Target, the DUF2780 domain-containing protein from Verrucomicrobiota (possibly one domain of it): MKTITRLLSTLALCALTIHTAQAFDLGKYTNKANEAISGGSTGSSQLLSLGTNLLKSFQGNEQATNAAKGLIKSFNAEHDLGVFNYYDQIKAAGLKPSQVQTWNDVKNPLSAIILERNFDFKESGLSDLVSKASGALQNNDSTSASNYLGQLKDAASLTSGQQLLLQKIQSNLFPVK
Binder, a 63-residue minibinder, as it stands at the start: MSFLFRLIIEFWRELEKALDEFDEERARRGGDEDDDEDFDRFIERLEEELKEFRERVKREFGQ

The two are predicted to dock like this:
């Protein structure tokens, strides 16, 4: 699994680069890519490594590795409630301390992506709450994230699916021991 | 949704494809004790691809 994997990964990264350039060089798209990937901002390049960090850390733990693969498939299928079932499987996989640390580094930033793709409001006050909750999740600030998610739950008319997703994000906020 | 999040989503789609191909090739070869070394090299290759992508973006901005 060497030449094929490298080829696909290279093509994926090249396609992302071309897509970014073809998003019309509105200089803001090019600058946003640089800030997100190279800069030391909150959009730090460590977030691009969430998946590979997880797989690398979980190697040798078959249960955790299989759960991480299922998580990736569920995330890509946009079965976001299913993603949280894999959160449960990861917690149950008998993680050693370094793997617990990696999971605690990954889960909240991943939840931030799920939040942003399921909670898109026109109202600026609600949109600001989503942005604040997402930022807190990305920084692993569990206390601030809990507060902003609670405000969102109180302030917004949520669908039943959104209510359940919010509950799953909230129930996974704090570090696993 | 942030631009970084869109990149992560697209990378995860490619990661899934790469994992499926890795698993299919391992199944064709009958899976053996070398599988752990092969998986480690697979992950190292993906990490190197991410590093090269980051360096390319850095160069493209003339920073």

The site first. Everything here is computed: the structures are models, and every statement about binding is a prediction derived from a score on the modelled interface, not a measurement.

The binder is two helices joined by an acidic loop, and it lies on a mostly helical patch of the target. Helix 1 does much of the greasy work. Binder Phe5, Ile8, Ile9, Trp12, Leu15 and Leu19 run along a hydrophobic strip made of target Leu47, Leu48, Leu55, Leu71, Ile72, Phe75, Leu110 and Ile113. Around that strip the target has lysines, and the binder meets them with acids: Asp20 and Glu16 pair with target Lys73, Asp23 with Lys69, and Glu47 on helix 2 with Lys56. Helix 2 also places Phe39 against target Gln59, Ile43 against Leu55 and Lys56, and Phe61 near Thr30 and Asn34. Each mutant below is compared with the working design, meaning the best version so far.

The first mutant changes helix 1 twice, and it is through E21L and R29Y that the binder is modified; its predicted affinity for the target holds steady. Neither Glu21 nor Arg29 has a steady target contact beforehand. Afterwards Leu21 only grazes target Leu8, and Tyr29 still reaches nothing lasting. The pose shifts a little, but new side chains that find no real partner probably have little to offer. The working design stays as it is.

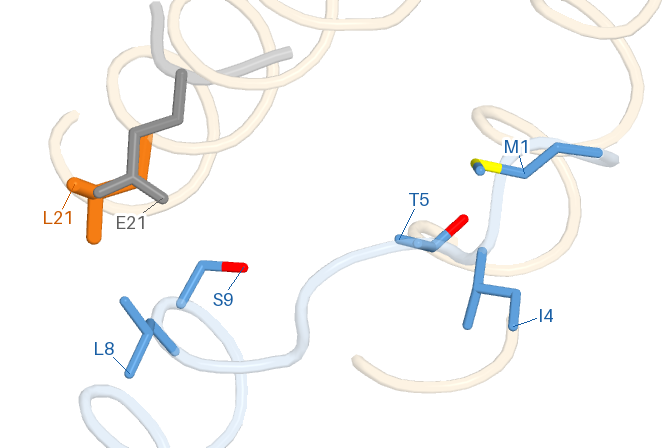
Close-up of E21L, with the old side chain in gray, the new one in orange, and target residues Met1, Ile4, Thr5, Leu8 and Ser9 in blue. Here and below, any dashes link polar atoms that lie close in one sampled model; some don't hold up in repeat predictions, and the text doesn't count them.

Next, M1Q, at the very start of the chain. This binder is predicted to bind as strongly as the working design. Met1 lies against target Arg117; Gln1 gives that up and makes only a glancing contact with target Glu116. Elsewhere Phe3 picks up target Ile18 and Ala36, and binder Asp40 gains a hydrogen bond to Gln59, while Arg54 loses its packing on Ser45. The contact at the chain end is probably a minor one. The edit is not carried forward.

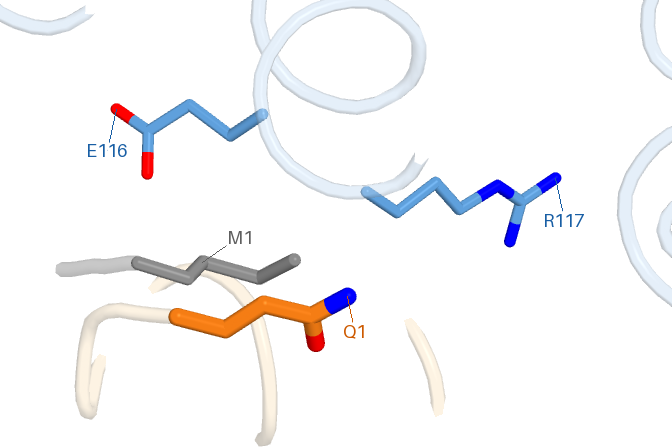
Close-up of M1Q, showing the old and new side chains with target residues Glu116 and Arg117.

Looking at R13A together with F61H, the predicted binding verdict is neutral. Arg13, on helix 1, packs on target Asn76 and forms a salt bridge with Glu78; Ala13 is too short to keep either and just brushes Asn76. Phe61, near the end of helix 2, packs on target Thr30 and Asn34; His61 keeps Asn34 and adds a hydrogen bond to it. Losing a salt bridge might be expected to cost something, but the pose also shifts, and the pair can't say what each edit does alone. The working design is unchanged.

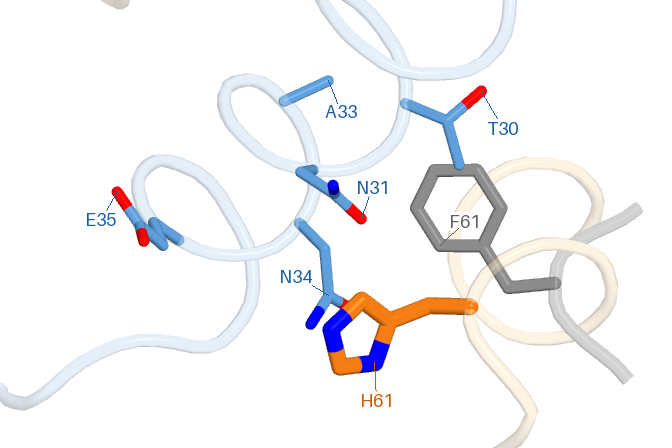
Close-up of F61H, showing the old and new side chains with target residues Thr30, Asn31, Ala33, Asn34 and Glu35.

The following mutant pairs L4M with W12L, both on helix 1. Relative to the working design, the interaction with the target is predicted to be neither stronger nor weaker. Met4 keeps target Ala36 and Leu48 and swaps Leu47 for Ser44. Position 12 changes far more: Trp12 packs on Leu50, Gly51, Leu71, Ile72, Phe75 and Leu110, while Leu12 keeps only Phe75, plus the hydrogen bond from its backbone to Asn76. The contacts don't explain why so much lost packing goes unpunished, and the two edits aren't separated. Neither is kept.

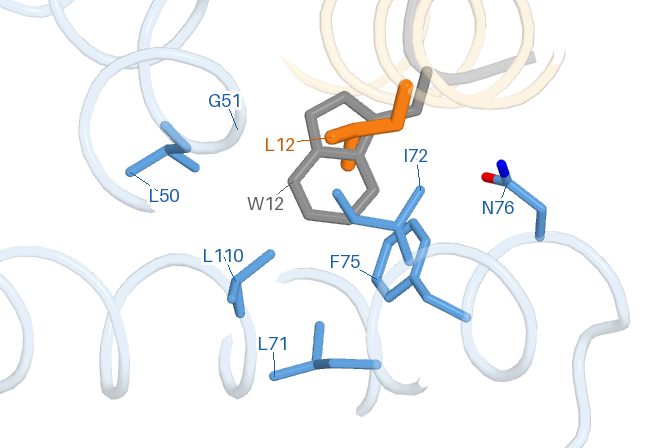
Close-up of W12L, showing the old and new side chains with target residues Leu50, Gly51, Leu71, Ile72, Phe75, Asn76 and Leu110.

Now L15Y, in the middle of helix 1. According to the prediction, this edit makes the binder much worse at holding the target. Leu15 packs on target Gly51, Leu55 and Ile72. Tyr15 keeps Gly51 and loses both of the greasy partners. A likely reason is size and polarity: a bulky ring with a hydroxyl is a poor replacement for a compact leucine between hydrophobic side chains. The edit is dropped.

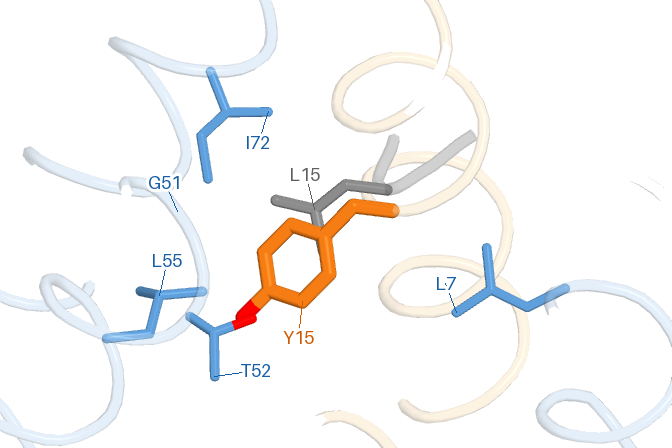
Close-up of L15Y, showing the old and new side chains with target residues Leu7, Gly51, Thr52, Leu55 and Ile72.

On helix 2, it is through F39Y that the binder is modified, and its predicted affinity for the target rises. Phe39 packs only on target Gln59. Tyr39 keeps that, also packs on Leu55 and Thr65, and its side chain hydrogen-bonds to the backbone of Leu55. The plausible reading is that the ring stays useful here while the added hydroxyl finds a polar partner. The pose shifts too, with small gains and losses elsewhere, so position 39 may not account for everything. F39Y goes into the working design.

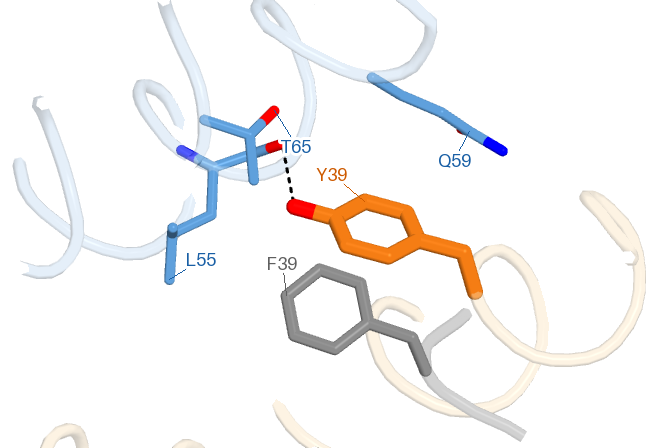
Close-up of F39Y, showing the old and new side chains with target residues Leu55, Gln59 and Thr65.

With Tyr39 in place, the next mutant carries D40N and E52L. This binder is predicted to bind as strongly as the working design. Asp40 hydrogen-bonds to target Gln59, and so does Asn40, so removing the charge leaves that contact intact. Glu52 barely reaches target Leu8, and Leu52 has no steady contact at all. With one contact preserved and the other negligible, a flat result is unsurprising. Neither edit is kept.

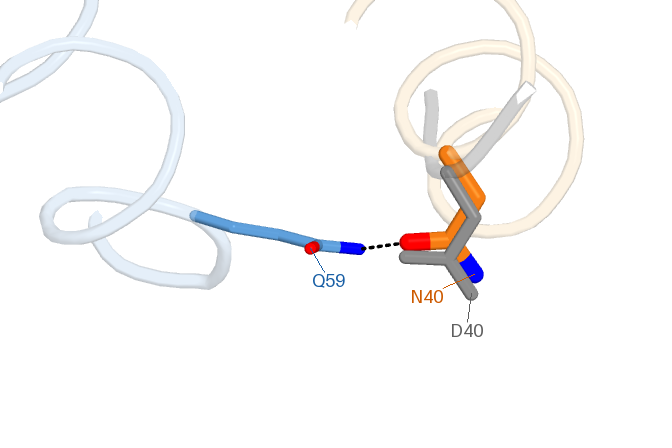
Close-up of D40N, showing the old and new side chains with target residue Gln59.

Looking at L4E plus E14A on helix 1, the predicted binding verdict is unfavorable. Leu4 packs on target Ser44, Leu47 and Leu48; Glu4 holds on to Ser44 only. Glu14 merely skims target residues 6 to 9, and Ala14 loses even that. A charged side chain is a poor match for two leucines, which may be part of the story, but the pose moves and the edits come as a pair, so the blame can't be assigned. The working design stays put.

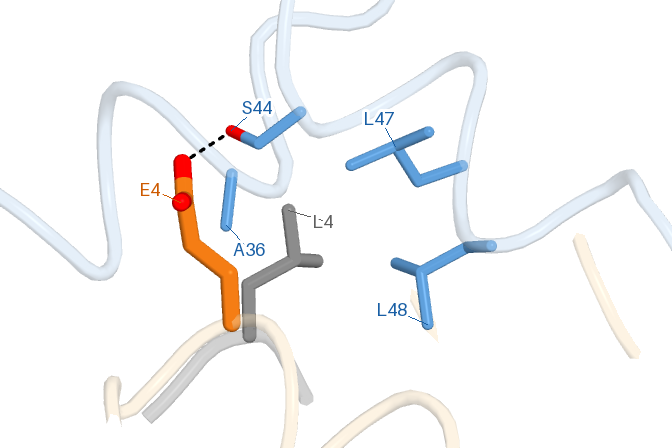
Close-up of L4E, showing the old and new side chains with target residues Ala36, Ser44, Leu47 and Leu48.

Then L19I, on helix 1, with D36E, near the start of helix 2. Relative to the working design, the pair is predicted to make the interaction with the target stronger. Ile19 packs on the same target residues as Leu19: Leu55, Lys69 and Ile72. At position 36, Asp hydrogen-bonds through its backbone to Gln59, whereas Glu36 only touches that residue lightly. The salt bridge from binder Glu16 to Lys73 also disappears. None of this explains a gain, and nothing shows which edit matters. Both are carried forward.

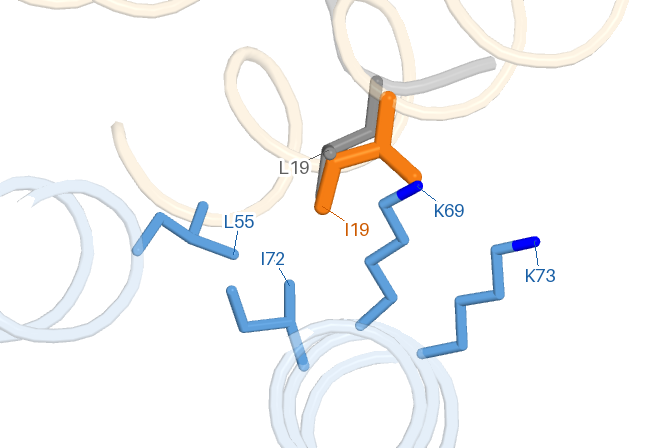
Close-up of L19I, showing the old and new side chains with target residues Leu55, Lys69, Ile72 and Lys73.

E10P comes next, still on helix 1. According to the prediction, this edit makes the binder worse at holding the target. Glu10 does little directly, just brushing target Leu7 and Thr10, and Pro10 touches nothing steadily. The damage seems to be indirect: proline tends to disrupt a helix, the pose shifts, and neighbouring Ile9 loses its packing on target Ile113. New contacts from Ser2, Arg13 and Glu47 evidently don't compensate. The edit is not kept.

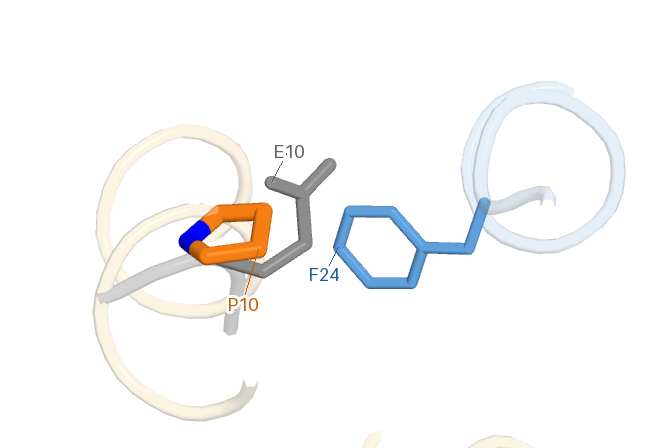
Close-up of E10P, with the old binder laid onto the new pose and target residue Phe24 drawn.

At position 48 on helix 2, it is through E48R that the binder is modified, and its predicted affinity for the target holds steady. Neither Glu48 nor Arg48 has a steady target contact. Even a full reversal of charge seems to matter little when the side chain has no partner. The working design keeps Glu48.

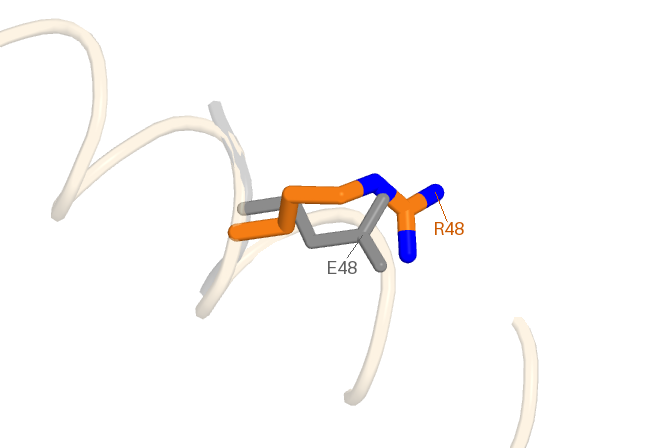
Close-up of E48R, showing the old and new side chains, with no target residue close enough to be drawn.

Two residues along is L50E. This binder is predicted to bind as strongly as the working design. Leu50 packs on target Leu48 and Ser49. Glu50 loses Leu48, stays against Ser49, and gains hydrogen bonds to Ser49 and Thr52; binder Arg54 adds one to Ser49 as well. The polar gains may roughly offset the lost greasy contact. Leu50 stays.

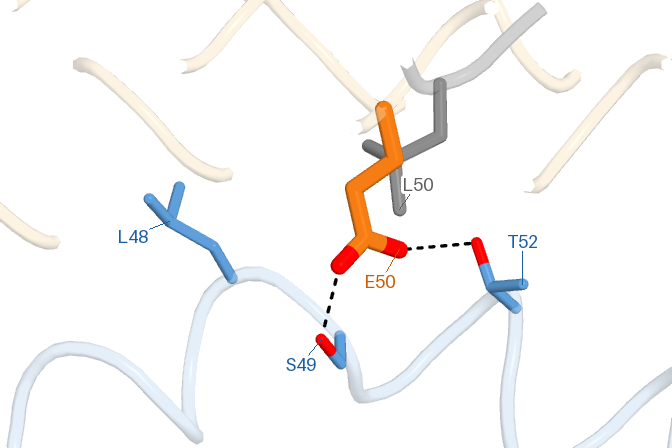
Close-up of L50E, showing the old and new side chains with target residues Leu48, Ser49 and Thr52.

Looking at E52V, the predicted binding verdict is neutral. Glu52 has no steady target contact, and neither does Val52. Arg54 loses its packing on target Ile37, without visible consequence for the prediction. A side chain that meets nothing probably has little influence, whatever its character. Nothing is carried forward.

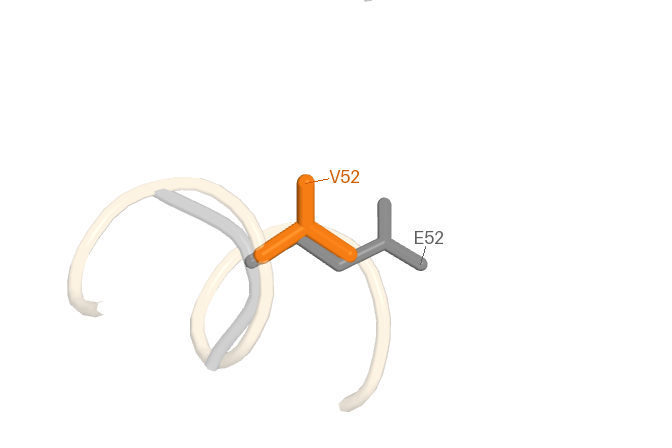
Close-up of E52V, showing the old and new side chains, with no target residue close enough to be drawn.

Back on helix 1, the next mutant combines I8S and F11Y. Relative to the working design, it is predicted to make the interaction with the target weaker. Ile8 packs on target Leu47, Leu48 and Ile113; Ser8 loses all that packing, and its side chain hydrogen-bonds to the backbone of Leu47 and Leu48 instead. Tyr11 packs on Leu48, where Phe11 only grazed it. Small, polar serine is a weak filler for a greasy spot, which fits the drop, though the pair doesn't isolate it. Both edits are dropped.

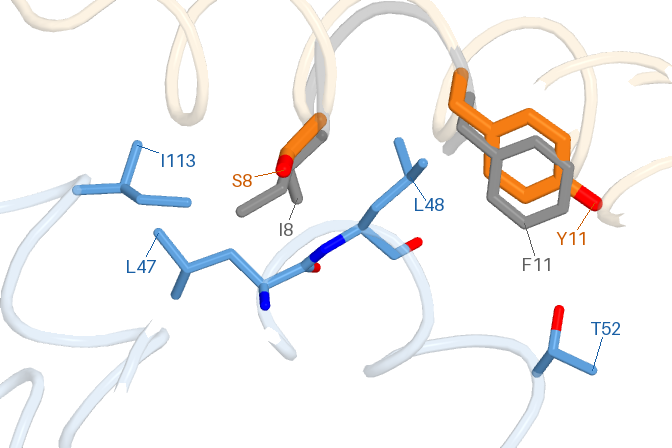
Close-up of I8S and F11Y, showing the old and new side chains with target residues Leu47, Leu48, Thr52 and Ile113.

M1Q returns, this time with D34E in the loop. According to the prediction, the pair makes the binder no better or worse at holding the target. Gln1 again trades the packing on target Arg117 for a light touch on Glu116. Position 34 has no steady contact with either acid, and Asp to Glu keeps the charge anyway. The working design is unchanged.

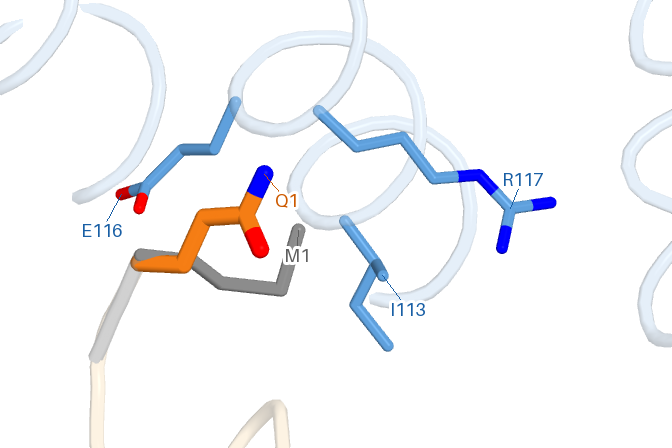
Close-up of M1Q, here made alongside D34E, showing the old and new side chains with target residues Ile113, Glu116 and Arg117.

At position 19 again, it is through I19E that the binder is modified, and its predicted affinity for the target falls sharply. Ile19 packs on target Leu55, Lys69 and Ile72. With Glu19 the model no longer settles on a reliable pose, so there are no new contacts to interpret. Charge placed against Leu55 and Ile72 is a likely culprit, and having Lys69 nearby evidently isn't enough to rescue it. Ile19 stays.

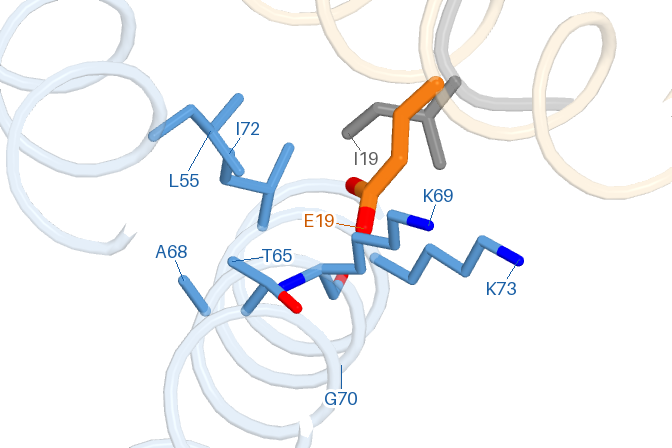
Close-up of I19E, with the variant laid onto the earlier design's pose and target residues Leu55, Thr65, Ala68, Lys69, Gly70, Ile72 and Lys73 drawn.

Finally, M1Q with L50E. This binder is predicted to bind as strongly as the working design. Gln1 now only skims target Gln138, and Glu50 repeats its earlier behaviour: Leu48 lost, Ser49 kept, hydrogen bonds to Ser49 and Thr52 gained. Arg54 adds hydrogen bonds to Ser45 and Ser49. Both positions look as tolerant together as they do separately. Neither edit is kept.

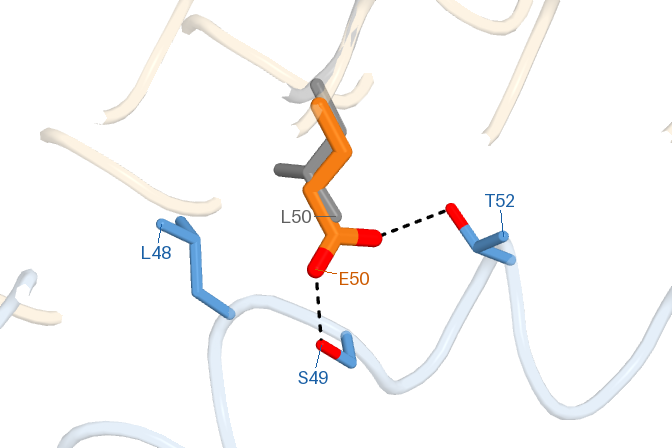
Close-up of L50E, here made alongside M1Q, showing the old and new side chains with target residues Leu48, Ser49 and Thr52.

So the best design overall is the start plus F39Y, L19I and D36E, predicted to bind better than the start: MSFLFRLIIEFWRELEKAIDEFDEERARRGGDEDDEEDYDRFIERLEEELKEFRERVKREFGQ

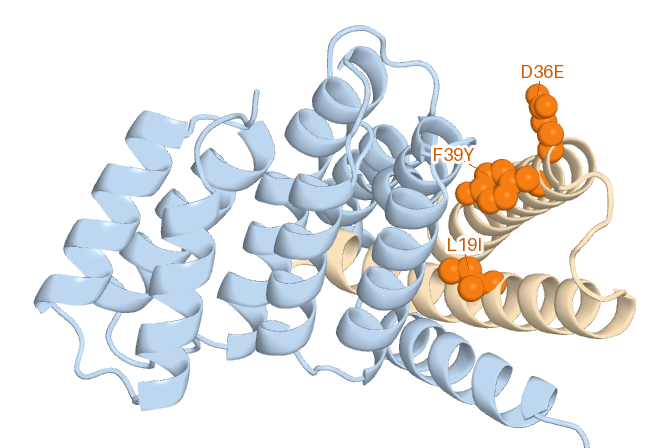
The whole final complex, target in pale blue and binder in pale orange, with the side chains that differ from the start as orange spheres.

So what does this target want, as far as the predictions go? Mainly a greasy face on helix 1 that fits its hydrophobic strip. Position 15 favors a compact leucine over tyrosine. Position 19 accepts leucine or isoleucine against Leu55 and Ile72, but not glutamate; isoleucine came in with D36E, so its own advantage is unproven. Positions 4 and 8 probably want hydrophobic side chains too, since L4E and I8S each appear in a weaker pair, while methionine at 4 sits in a neutral one. Trp12 makes many contacts, yet its swap to leucine, alongside L4M, costs nothing visible, so don't treat it as proven essential.

On helix 2, the clearest lesson is position 39: keep an aromatic ring and give it a hydroxyl, because tyrosine can both pack and hydrogen-bond beside Leu55. At position 40, Asp and Asn both reach Gln59.

Acids at 20, 23 and 47 face target Lys73, Lys69 and Lys56, which is sensible charge pairing, though none of them was varied. Arg26 sits near Lys69 with the same charge, and that is untested as well.

The predictions favor avoiding charge at position 19, a bulky polar ring at 15, and proline at 10, where the helix itself seems to matter more than the side chain. Positions 1, 48, 50 and 52 look forgiving, so they are better places to adjust other properties than to look for affinity.